Q: What are the two sequences?

A: The target is a DUF4160 domain-containing protein from Duganella, possibly one domain of it: MPAILRYKGYKFFFFSNEGLPREPVHVHVQGQGGLAKIWIEPEVTAAHSSGIPAKTMRELVRFVAEHRDYFIDMWKEYFDD

The starting binder is a nanobody, numbered sequentially rather than by an antibody scheme: QVQLVESGGGLVQAGGSLRLSCAASGRTSSIYQMGWFRQAPGKERDIVAAIYLGGGITYYADSVKGRFTISRDNAKNTVYLQMNSLKPEDTAVYYCNAESDDDSSGFLSESWGQGTQVTVSS

Here is the predicted structure of the unmutated complex.
Amino acid sequence: MPAILRYKGYKFFFFSNEGLPREPVHVHVQGQGGLAKIWIEPEVTAAHSSGIPAKTMRELVRFVAEHRDYFIDMWKEYFDD
Amino acid sequence: QVQLVESGGGLVQAGGSLRLSCAASGRTSSIYQMGWFRQAPGKERDIVAAIYLGGGITYYADSVKGRFTISRDNAKNTVYLQMNSLKPEDTAVYYCNAESDDDSSGFLSESWGQGTQVTVSS
Repeated sequence: MPAILRYKGYKFFFFSNEGLPREPVHVHVQGQGGLAKIWIEPEVTAAHSSGIPAKTMRELVRFVAEHRDYFIDMWKEYFDD
Repeated sequence: QVQLVESGGGLVQAGGSLRLSCAASGRTSSIYQMGWFRQAPGKERDIVAAIYLGGGITYYADSVKGRFTISRDNAKNTVYLQMNSLKPEDTAVYYCNAESDDDSSGFLSESWGQGTQVTVSS
């Protein structure tokens, strides 16, 4: 899966088939042996996580919230709206 | 394979400016993203800026937003980092990065330059 952003040893990405049926905007995170899904719309919240410490997960959610517009712009570019 | 060569680093006083360049060669048609990372001694390599080549969407780390600008020369497979209002905390080795998607093989890869030192003196 192409990287949307690399941050602190984590890779943020989209799955290529997320648009069928189209889900609310979200991003997947992989790194350090862990995996997570973070919703972006209607608001930024954790969906799933595995193998990511709770403190780190909170930091990743905060990071996504602080750059919410970037992730939305990339989603629109990747999926053509 | 993609090769990346950085240039433009050096020593500069706080408040000054530098412009970094990163030239890509090899299988450059597969590159979908280029960016800059930096690493100070004893610290992790942190993202500074990135540009997506399809739509030109840019990312900036909060610590550099408003001071640094990433740009691309569409004809030359080269990205630049214009660094203004430099601070001592910007001192690091700056690495160029490229992300590639080879449609014919389906493999994704990441490429890194050797790095260029930026030192900001107070």

Q: Where is the site?

A: It spans the target's N-terminal loop and strand, from Met1 to Lys8, and a helical face from Phe63 to Glu77, with Lys11 and Asp80 nearby. Binder CDR1 and CDR3 meet the N-terminal stretch, CDR2 lies against the helical face, and framework residues reach both. All structures and outcomes here come from computation, not experiment.

Q: What does E99S do in CDR3?

A: It is predicted to be strongly deleterious. Binder Glu99 packs against target Arg6 and forms a salt bridge with it, whereas the serine variant has no reliable pose. Serine is short and uncharged, so the lost pairing is the likely cause.

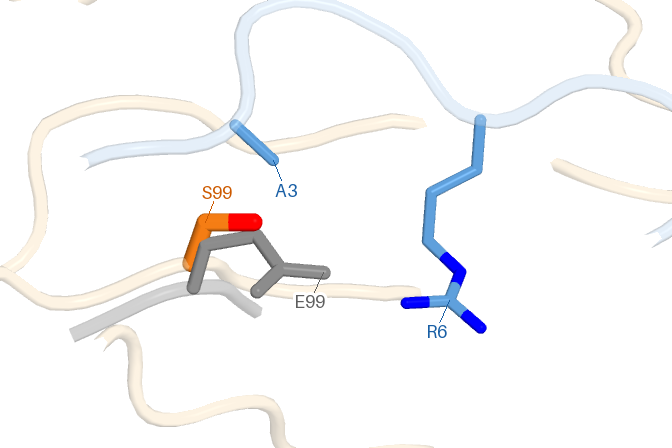
E99S near target Ala3 and Arg6, with the old side chain gray, the new one orange and target residues blue. Each close-up shows one of several predicted models, with close polar atoms joined by dashes; only those that persist from model to model count as bonds in the text.

Q: And G55H+D101F+L108D, across CDR2 and CDR3?

A: This is a much poorer predicted binder, with no dependable placement. In the starting design, binder Gly55 only grazes target Glu77, Asp101 grazes Pro2, and Leu108 rests on Met1 and Pro2. The variant adds two rings and a charge at once, so none can be singled out.

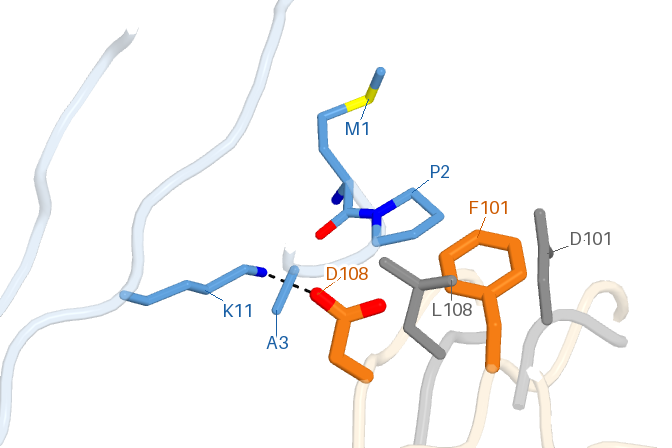
L108D and D101F near target Met1, Pro2, Ala3 and Lys11.

Q: How does Y32S+G55S, in CDR1 and CDR2, fare?

A: It is predicted to be highly deleterious, and its pose is uncertain. Binder Tyr32 covers target Pro2 and hydrogen-bonds to the Ala3 backbone. Serine probably cannot replace a ring against proline, though the loss of flexible Gly55 may also matter.

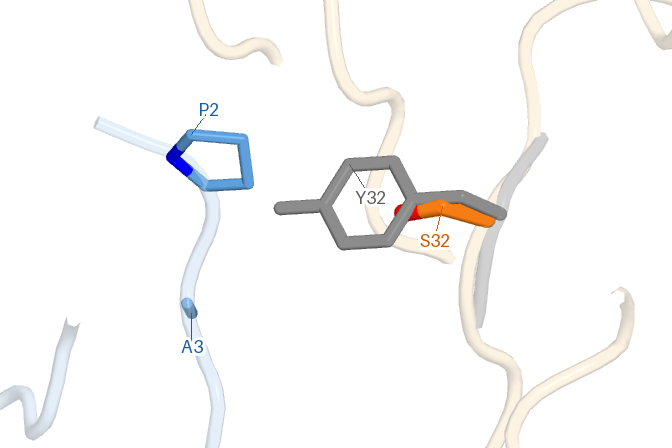
Y32S, overlaid on the earlier pose, with target Pro2 and Ala3.

Q: What about I57N+Y59L in CDR2?

A: The pair gives a far poorer predicted binder. Binder Ile57 lies against target Tyr70, Asp73, Met74 and Glu77, and binder Tyr59 against Leu5, Phe63, His67 and Tyr70. No clear pose survives. Polar asparagine may suit this largely hydrophobic surface badly, but neither substitution is isolated.

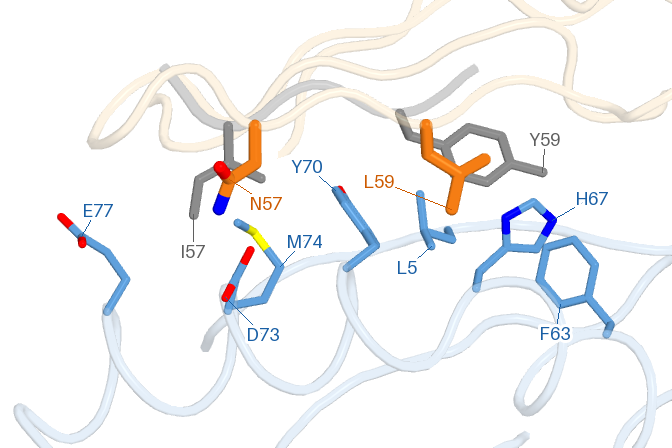
Y59L and I57N among target Leu5, Phe63, His67, Tyr70, Asp73, Met74 and Glu77.

Q: What happens with Y52S, also in CDR2?

A: It is predicted to be beneficial and becomes the current lead. Binder Tyr52 packs against target Met74; serine keeps that contact and adds a hydrogen bond to Glu77, perhaps because its hydroxyl is better placed. The gain comes despite losses elsewhere: binder Asp46's salt bridge to Lys8, Ile47's packing on Leu5 and Glu99's packing on Arg6.

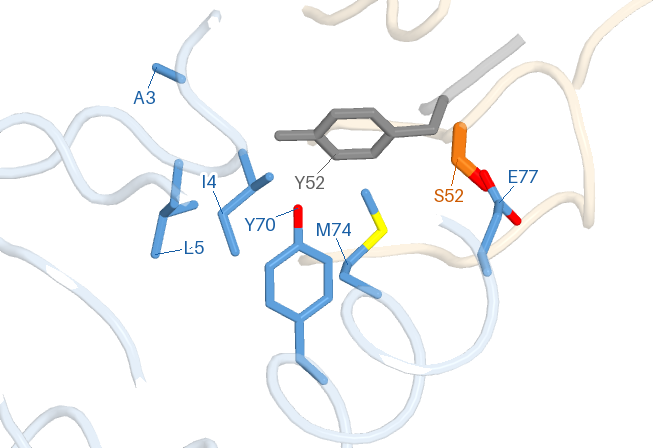
Y52S with target Tyr70, Met74, Glu77 and the stretch from Ala3 to Leu5.

Q: And Q33L in CDR1?

A: This is a better predicted binder, so it joins Y52S in the current lead. Binder Gln33 hydrogen-bonds to target Tyr70 and the Ile4 backbone. Leucine gives up both bonds and packs against Ile4, while binder Ile47 regains Leu5. Nonpolar contact seems worth more here than polar groups that must shed water to bond.

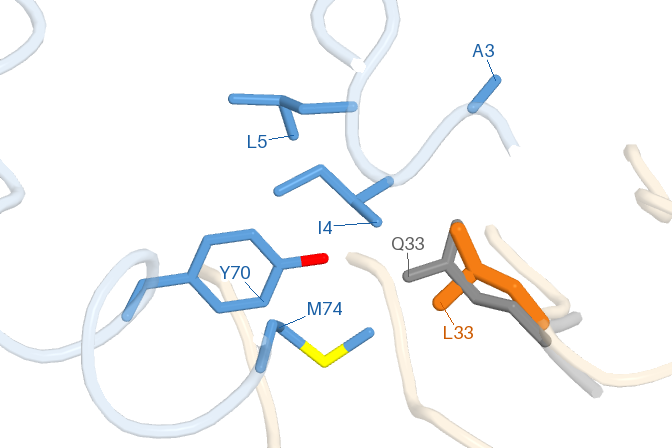
Q33L beside target Ala3, Ile4, Leu5, Tyr70 and Met74.

Q: What does S52G do?

A: It is predicted to be strongly deleterious. Binder Ser52 touches target Met74 and bonds to Glu77, while glycine holds no steady contact. Losing the side chain probably costs both interactions and may loosen CDR2.

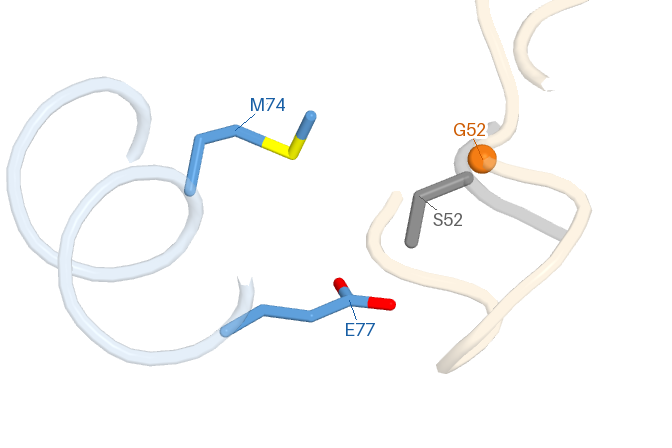
S52G next to target Met74 and Glu77.

Q: How about Y32N+E110Y, in CDR1 and CDR3?

A: The variant is a much poorer predicted binder and cannot be placed with confidence. It removes binder Tyr32's ring from target Pro2, along with binder Glu110's salt bridge to Arg6. Either loss, or the bulk of the new tyrosine, could be responsible.

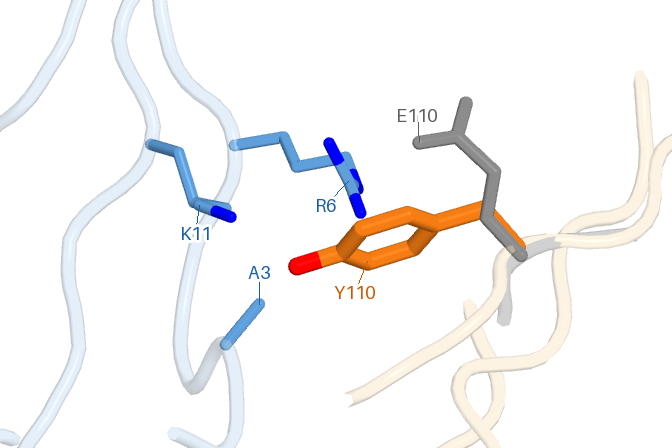
E110Y, overlaid on the earlier pose, with target Ala3, Arg6 and Lys11.

Q: And L108V in CDR3?

A: The change is predicted to be neutral, and the current lead stays. Valine rests on target Met1 and Pro2 as leucine does, and binder Tyr32 picks up packing against Ala3. Leucine's extra length appears unnecessary.

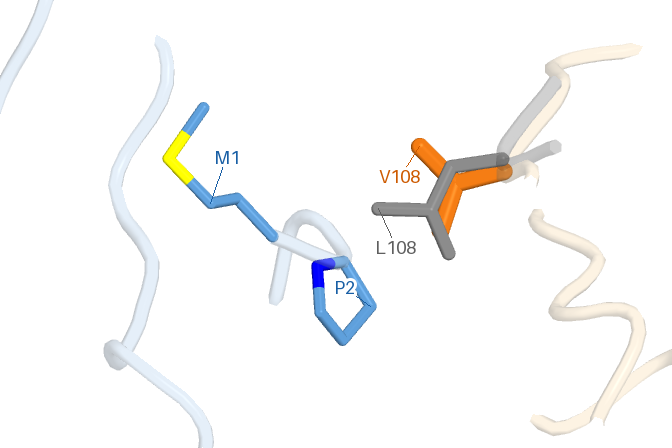
L108V beside target Met1 and Pro2.

Q: What comes of G54K+L108D, in CDR2 and CDR3?

A: Together they are predicted to be beneficial, and both carry forward. Binder Gly54 hardly reaches target Glu77, but lysine lies against it. Binder Asp108 trades leucine's contacts with Met1 and Pro2 for a salt bridge to Lys11, and Tyr32 gains packing against Ala3. Each new charge meets an opposite one, which may explain the gain, though their shares are unknown. L108D evidently need not disrupt the pose, despite its earlier showing with G55H and D101F.

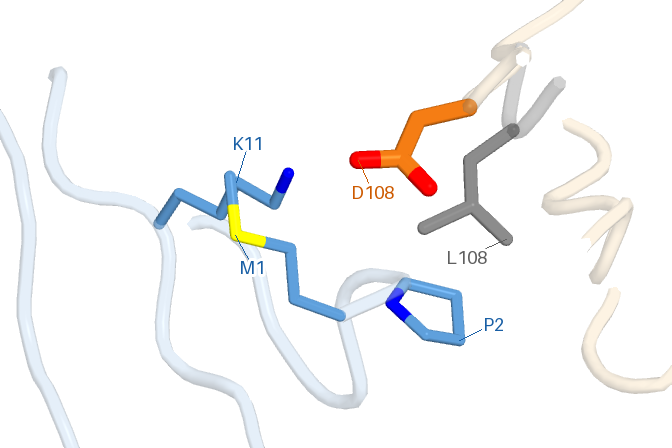
L108D with target Met1, Pro2 and Lys11.

Q: What about D108G+E110I in CDR3?

A: This pair is predicted to be neutral and is not kept. Binder Gly108 loses the salt bridge to target Lys11 and only brushes Pro2. Binder Ile110 still packs against Arg6, without glutamate's charge pairing. Both bridges therefore look dispensable, unless isoleucine's packing offsets their loss.

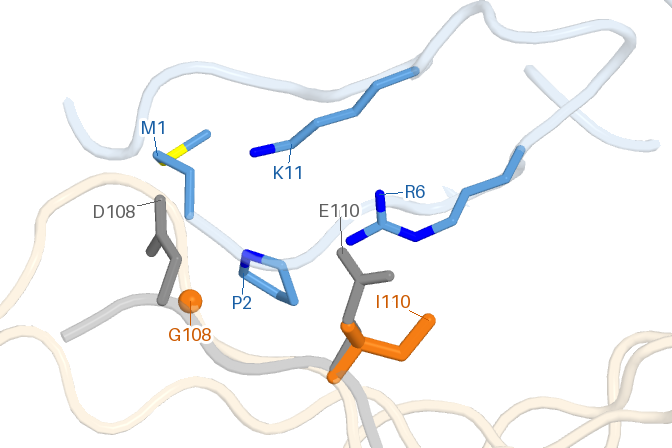
E110I and D108G near target Met1, Pro2, Arg6 and Lys11.

Q: And Y32H+G55K+Y59L, across CDR1 and CDR2?

A: It is a better predicted binder and becomes the current lead. Binder His32 keeps a ring on target Pro2 and the hydrogen bond to the Ala3 backbone, but drops tyrosine's Pro2 backbone bond and Ala3 packing. Binder Lys55 retains glycine's backbone bond to Glu77 and adds side-chain contact with that acid. Binder Leu59 touches Leu5, Phe63, His67 and Tyr70, just as tyrosine does.

No single substitution can take the credit. Leucine's fit at 59 does cast suspicion on I57N in the earlier pair, although the background differs.

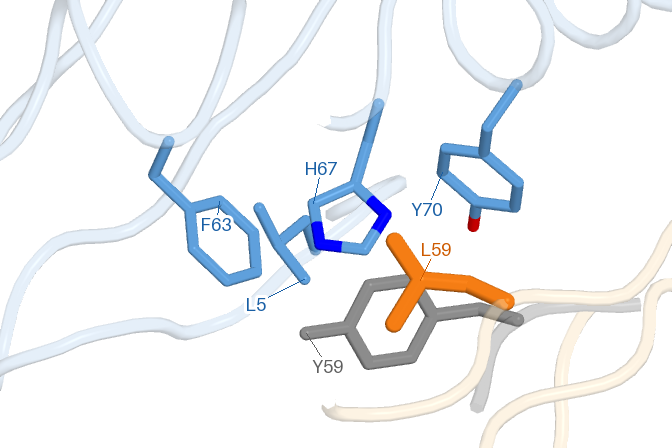
Y59L against target Leu5, Phe63, His67 and Tyr70.

Q: How does S52D fare?

A: It is predicted to be deleterious. Aspartate keeps binder Ser52's contact with target Met74, but replaces the hydrogen bond to Glu77 with a negative charge close to that acid. Repulsion is the likely cost.

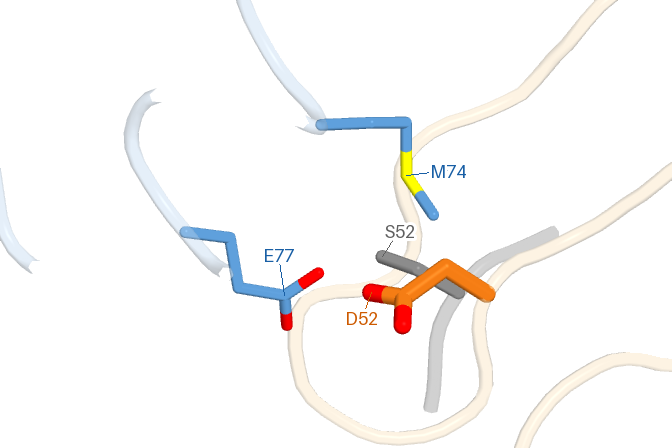
S52D beside target Met74 and Glu77.

Q: What does S100L do in CDR3?

A: Its predicted effect is neutral, so the current lead is unchanged. Serine and leucine alike only skim target Pro2, leaving the larger side chain little to work with.

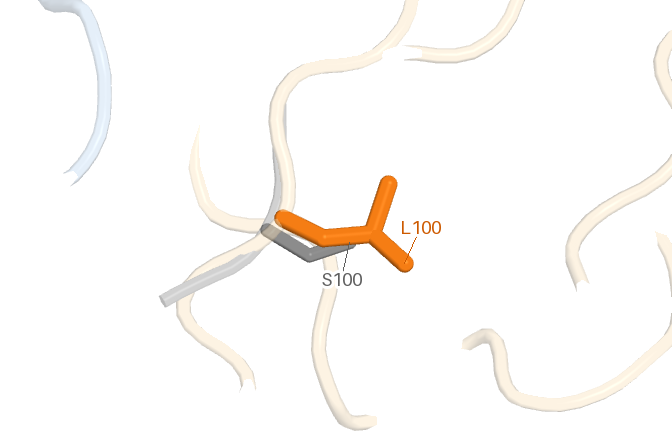
S100L, with no target residue close enough to be drawn.

Q: And L33F+S52I?

A: This is a far poorer predicted binder, with no settled pose. In the current lead, binder Leu33 fits against target Ile4, and Ser52 meets Met74 and Glu77. Phenylalanine may crowd the first spot, and isoleucine has no hydroxyl for the second, but the pair cannot separate these effects.

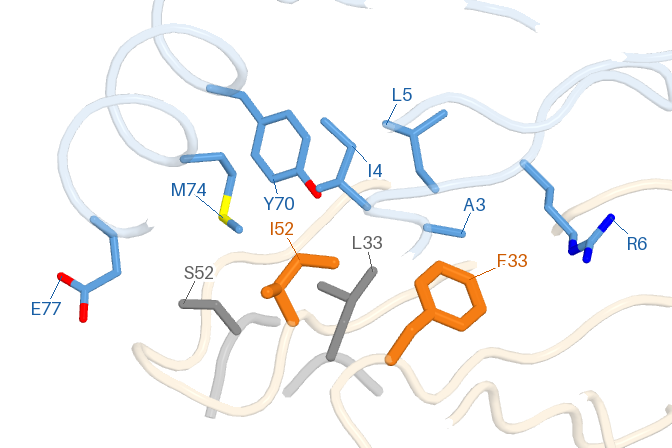
L33F and S52I near target Ile4, Leu5, Tyr70, Met74 and Glu77.

Q: What about S52I alone?

A: It too is predicted to be strongly deleterious, again without a trustworthy pose. It could thus account for the paired result, leaving L33F unjudged. Isoleucine cannot make serine's bond to target Glu77. Size alone is an unlikely explanation, since tyrosine is accommodated in the starting design; branching near the backbone may fit poorly.

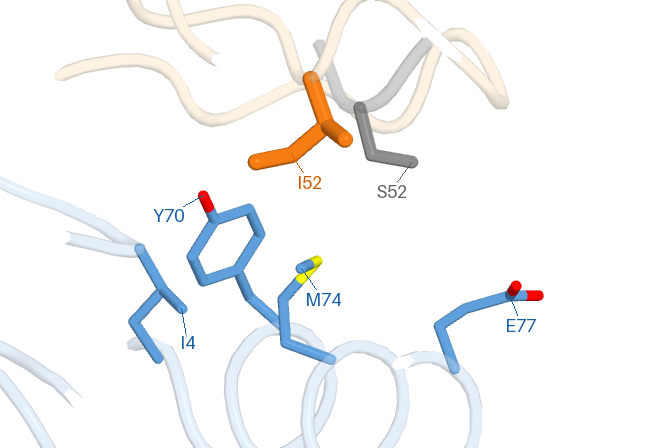
S52I with target Ile4, Tyr70, Met74 and Glu77.

Q: Which design is best overall?

A: The one carrying Y32H+Q33L+Y52S+G54K+G55K+Y59L+L108D. It is a far better predicted binder than the start, with a confidently modelled interface in which binder Lys54 also forms a salt bridge with target Asp80.

Its sequence is: QVQLVESGGGLVQAGGSLRLSCAASGRTSSIHLMGWFRQAPGKERDIVAAISLKKGITLYADSVKGRFTISRDNAKNTVYLQMNSLKPEDTAVYYCNAESDDDSSGFDSESWGQGTQVTVSS

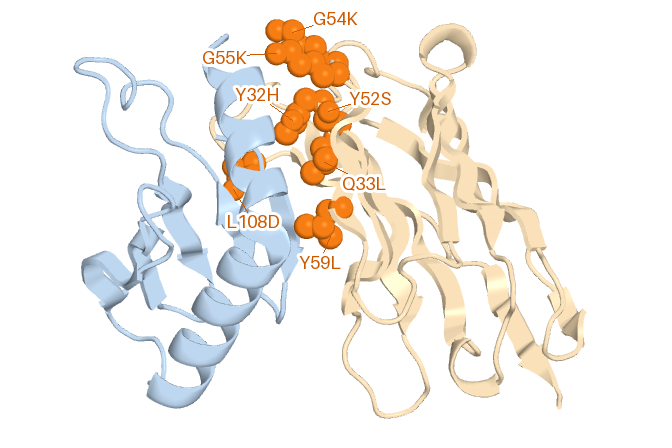
The final complex, with the target pale blue, the binder pale orange and side chains that differ from the start as orange spheres.

Q: What does this target want from a binder?

A: Along the target's N-terminal stretch, the predictions favor glutamate at binder position 99 against Arg6 and leucine at 33 against Ile4. A ring at 32 over Pro2 also looks useful, though that position only changes in combinations.

On the helical face, they favor serine at binder position 52, touching Met74 and bonding to Glu77. The best design also has hydrophobic side chains at 57 and 59 around Tyr70, and lysines at 54 and 55 by the acidic Glu77 and Asp80, although their individual contributions are unresolved.

Binder positions 100 and 108 appear tolerant, and 110 can do without its charge in at least one combination. The predictions argue against serine at 99 and against glycine, aspartate or isoleucine at 52, and more tentatively against small polar residues at 32 or 57.